The target is a THAP4-like heme-binding beta-barrel domain-containing protein from winged insects (Pterygota), and the sequence here may be just one domain of it. The binding site spans several barrel strands and their neighbouring loops.

Target sequence: MSIPKELEGKVVSENEAVKPLSWLVGRWRSETGRGSFPTIPTFEFAEELEFFVLGQQPLLNYTAFSFKPGPDVPMHCEKGFLRIKPGTNSLSFMVAHNLGLTVLEEGEVHGNEINLESKNIGRMSFAKDPAVTKLTRQLKLNGDVLEQIVHMETTNTPLTEHLVTKYRKI

Starting minibinder, 64 residues: SDREEARELIRAYRENVKDLDPLVAMKFGYYVADTLKKKLANPDSDLTDEDRAAARELIAEIES

The binder meets this site with its first two helices and the loop between them. All structures here, and all verdicts on whether a mutation helps or hurts binding, are computed rather than measured. Each candidate is built on the best design so far and compared with it.

Q: What does R11L/D19P do in the binder's first helix?

A: Predicted affinity falls. Arg11 only grazes the target's Thr39, but Asp19 hydrogen-bonds to target residues Asn156 and Thr157. The candidate cannot be placed reliably, so it is only an inference that proline disrupts those bonds.

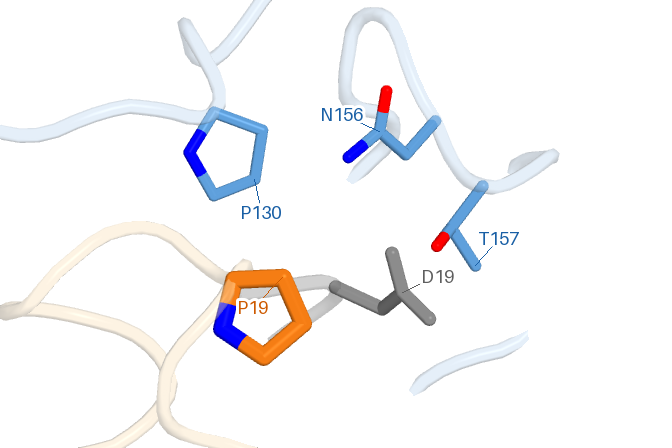
D19P laid onto the earlier design's pose, with the old side chain gray, the new one orange, and target residues Pro130, Asn156 and Thr157 blue. Each close-up shows one of several predicted models, with close polar atoms joined by dashes; the description keeps to bonds found in a majority of the models.

Q: How about two methionines, A12M/D21M?

A: Predicted affinity drops. In the starting design, Ala12 rests against the target's Ile40, and loop residue Asp21 against its Met152. Longer side chains may crowd these spots, but there is no dependable model of the complex to check.

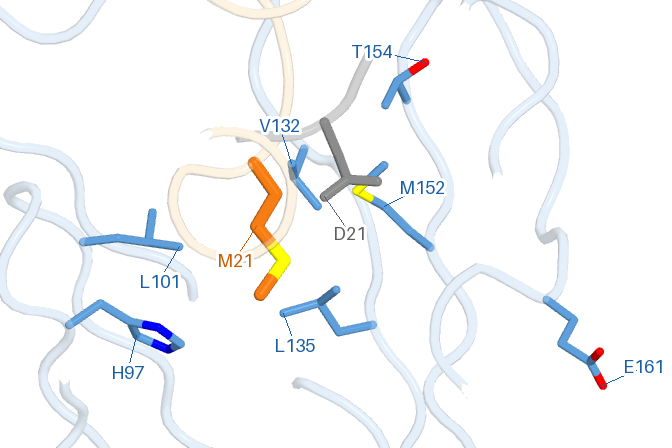
D21M among target residues Val132, Met152, Thr154 and Glu161.

Q: What comes of E8A/L23E, one mutation in each helix?

A: Predicted affinity rises sharply, and both mutations carry forward. Ala8 gives up a faint contact with the target's Pro41. Glu23 keeps leucine's contact with target His76 but leaves Met152 and Leu163, and sits near the like-charged Glu78. The binder's Lys27 gains packing against target Met75 and His76, though the contacts do not readily explain so large a gain.

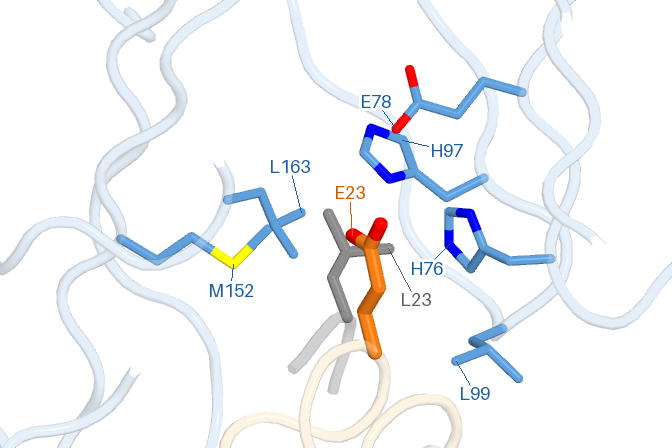
L23E beside target residues His76, Glu78, Met152 and Leu163.

Q: What happens with A8E/D21N?

A: Predicted affinity rises, making this the best design so far. The restored Glu8 leans on the target's Pro41. Asn21 trades aspartate's hydrogen bond to target His162 for bonds to Glu161, and adds contact with Val132. A neutral amide probably suits that acidic neighbour better than a negative charge does.

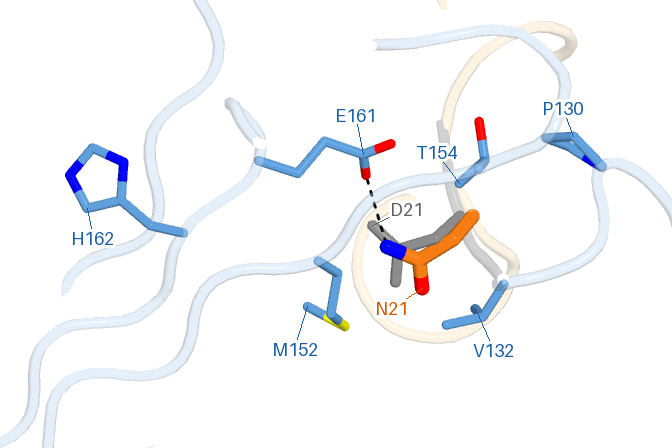
D21N with target residues Val132, Met152, Glu161 and His162.

Q: How does A12M/L20Y fare?

A: Predicted affinity falls steeply, and no trustworthy binding arrangement emerges. Beforehand, Ala12 and loop residue Leu20 together cover the target's Phe37, Ile40 and Pro41. That hydrophobic loop may leave little room for extra bulk.

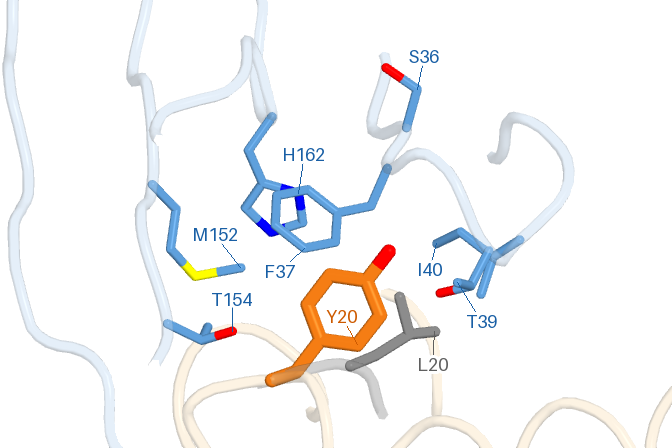
L20Y near target residues Phe37, Thr39 and Ile40.

Q: And N21V/E23L, where the loop joins the second helix?

A: This lowers predicted affinity. Val21 touches the target's Met152, Thr154 and His162 but loses the hydrogen bonds to Glu161. Leu23 keeps target His76 and adds Leu99. Greasier contacts seem a poor trade for the polar pair, although either mutation could be responsible.

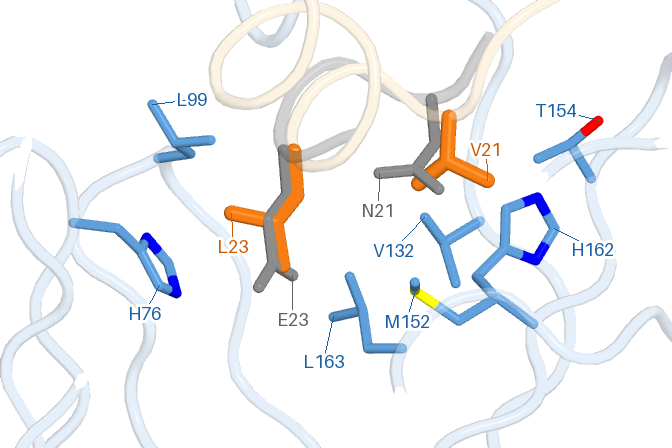
N21V/E23L with target residues His76, Leu99, Met152, Thr154 and His162.

Q: What does E8L/A12I do to the first helix's contacts?

A: There is a large fall in predicted affinity. Leu8 loses glutamate's hold on the target's Pro41, while Ile12 touches the same Ile40 and Pro41 as alanine. A branched side chain may fit awkwardly where the helix approaches the target so closely.

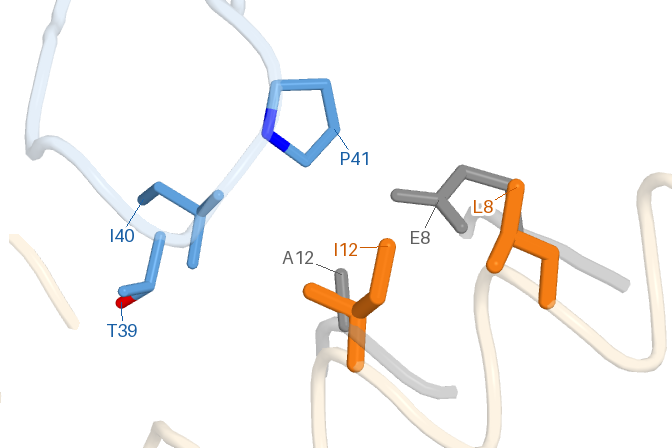
E8L/A12I opposite target residues Thr39, Ile40 and Pro41.

Q: Where does A12L/Y30E land?

A: Far lower in predicted affinity. Leu12 retains the target's Pro41 but not Ile40. On the second helix, Tyr30 lies against target Lys68 and Met75, whereas Glu30 hardly reaches Lys68 despite their opposite charges. The binder's Tyr31 and Asp34 also lose contacts, suggesting that this edge loosens.

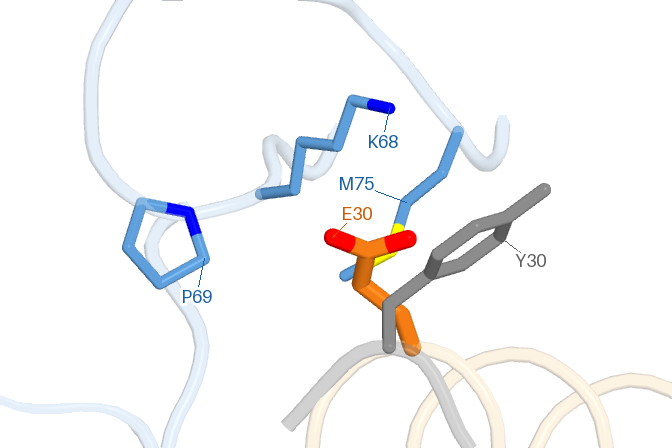
Y30E beside target residues Lys68, Pro69 and Met75.

Q: What is the effect of N21S/V24M?

A: Predicted affinity climbs, and both mutations are kept. Ser21 sheds asparagine's packing but preserves the hydrogen bonds to the target's Glu161. On the second helix, Val24 reaches only target Phe43, while Met24 extends to Glu161 and Leu163 too. The flexible chain plausibly fills spare room, though its contribution is not isolated.

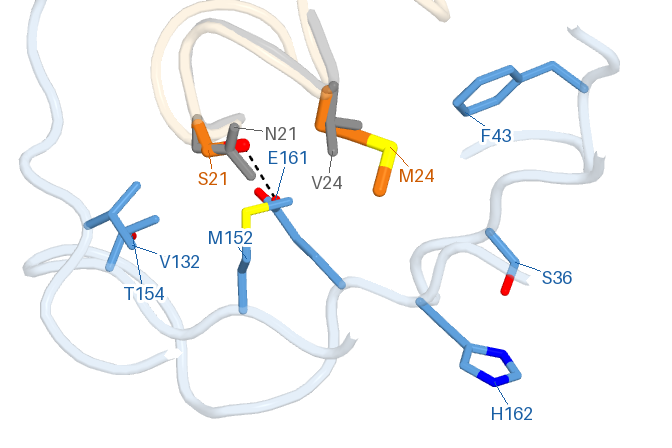
N21S/V24M with target residues Phe43, Met152 and Glu161.

Q: What about E8D/N16Y, both in the first helix?

A: Predicted affinity declines. Asn16 hydrogen-bonds to both the backbone and side chain of the target's Thr39, whereas Tyr16 merely rests against it. Asp8 loses only a marginal touch on target Pro41, so the missing bonds are the likelier cause.

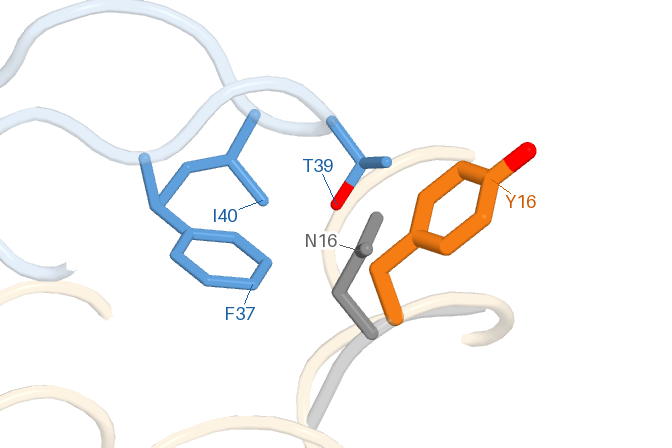
N16Y next to target residues Phe37, Thr39 and Ile40.

Q: How does the second helix take E23S/Y31I?

A: Predicted affinity drops a long way. The short Ser23 only brushes the target's His76 and Met152, both of which glutamate packs against. Ile31 keeps target Phe43 but swaps Glu44 for Pro69. The binder's Lys27 also loses its salt bridge to target Glu47, which may add to the cost.

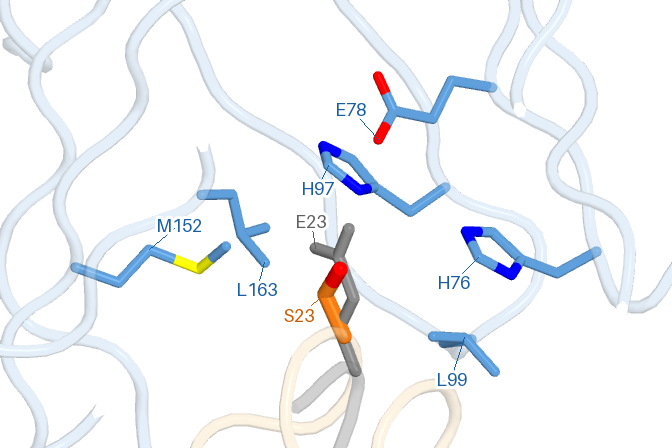
E23S among target residues His76, Glu78, Leu99 and Met152.

Q: What follows from N16I/K18S?

A: A steep loss of predicted affinity. Ile16 lies against the target's Phe37 and Ile40, but its side chain cannot hydrogen-bond to Thr39. Binder position 18 stays peripheral as either lysine or serine, which again points to Asn16's polar contacts.

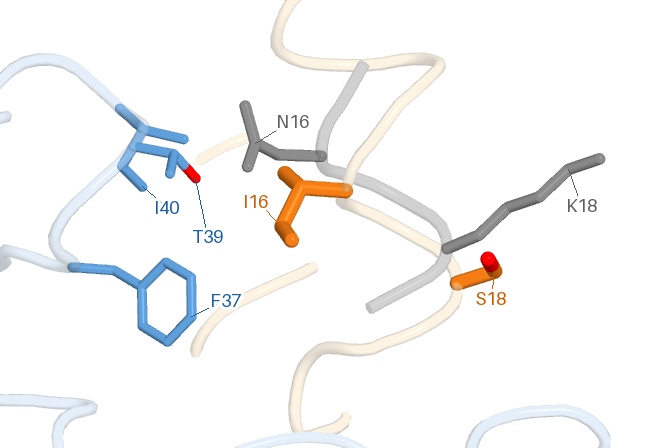
N16I/K18S with target residues Phe37, Thr39 and Ile40.

Q: What if two charged residues change, as in D19K/K27Y?

A: Predicted affinity falls heavily. Lys19 forfeits aspartate's hydrogen bond to the target's Asn156. In the second helix, Tyr27 retains lysine's packing partners and a bond to target Ser66, but not the salt bridge to Glu47. Broad aromatic contact may be no substitute for that charge pair.

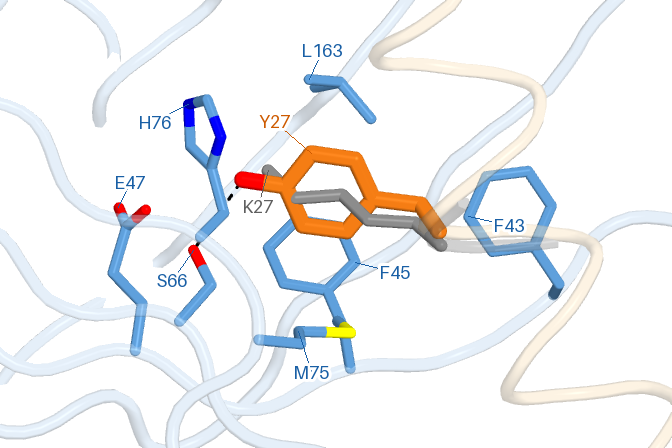
K27Y surrounded by target residues Phe43, Phe45, Glu47, Ser66 and His76.

Q: How do the conservative swaps M26L/F28Y compare?

A: Predicted affinity goes down. Both second-helix positions keep their target partners: Met75 and Leu99 for Leu26, and Ile40, Pro41 and Phe43 for Tyr28. The binder's Ala12 slips off Ile40, but otherwise the contacts offer little explanation.

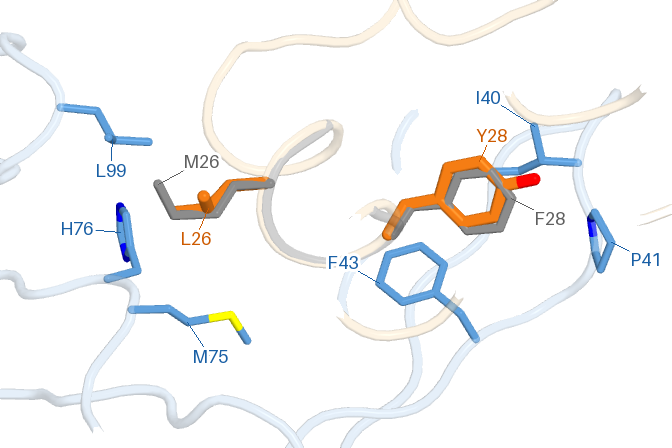
M26L/F28Y with target residues Ile40, Pro41, Phe43, Met75 and Leu99.

Q: What does N16K/K27Y give?

A: Much lower predicted affinity, with no reliable placement on the target. This candidate replaces both the asparagine that bonds to target Thr39 and the lysine that pairs with Glu47, presumably weakening an anchor on each helix.

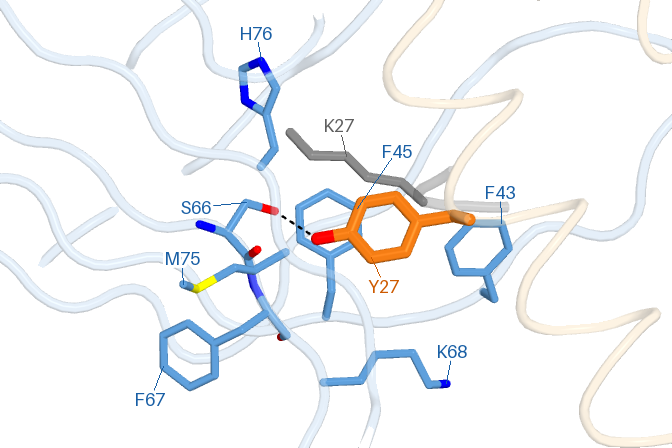
K27Y near target residues Phe43, Phe45, Ser66 and Met75.

Q: And Y30R/Y31A, at the second helix's neighbouring tyrosines?

A: Predicted affinity falls. Arg30 loses the target's Met75 and only skims the like-charged Lys68, while Ala31 keeps Phe43 but no longer reaches Glu44. The rings probably supply a broad surface that these replacements lack.

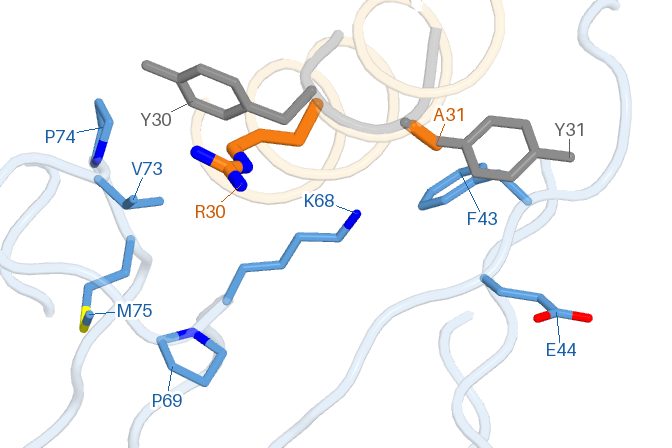
Y30R/Y31A facing target residues Phe43, Glu44, Lys68 and Met75.

The best design overall is the N21S/V24M candidate. It differs from the start by D21S/L23E/V24M, has a confidently modelled interface, and ranks far higher in predicted affinity.

Final sequence: SDREEARELIRAYRENVKDLSPEMAMKFGYYVADTLKKKLANPDSDLTDEDRAAARELIAEIES

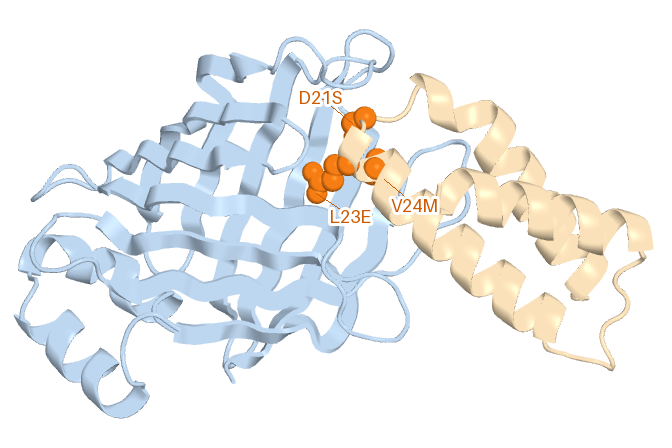
The whole final complex, with the target pale blue, the binder pale orange, and side chains that differ from the start as orange spheres.

The predictions favor a binder with polar anchors set among hydrophobic contacts. The anchors are Asn16 for the target's Thr39, Asp19 for its Asn156, a small neutral hydrogen-bonding residue at position 21 for its Glu161, and Lys27 for its Glu47 and Ser66. Glutamate is favored at binder position 23, against target His76, for reasons the contacts leave unclear.

Around these, the binder's small Ala12, with Leu20 and Phe28, covers the target loop from Phe37 to Phe43. Methionines at binder positions 24 and 26 reach target Leu163 and Met75 respectively, and tyrosines at 30 and 31 cover the edge. Because the mutations come in pairs, individual effects remain inferences, but the predictions argue against bulk at position 12, hydrophobic residues at 21, removing the tyrosine rings, or trading a polar anchor for more packing.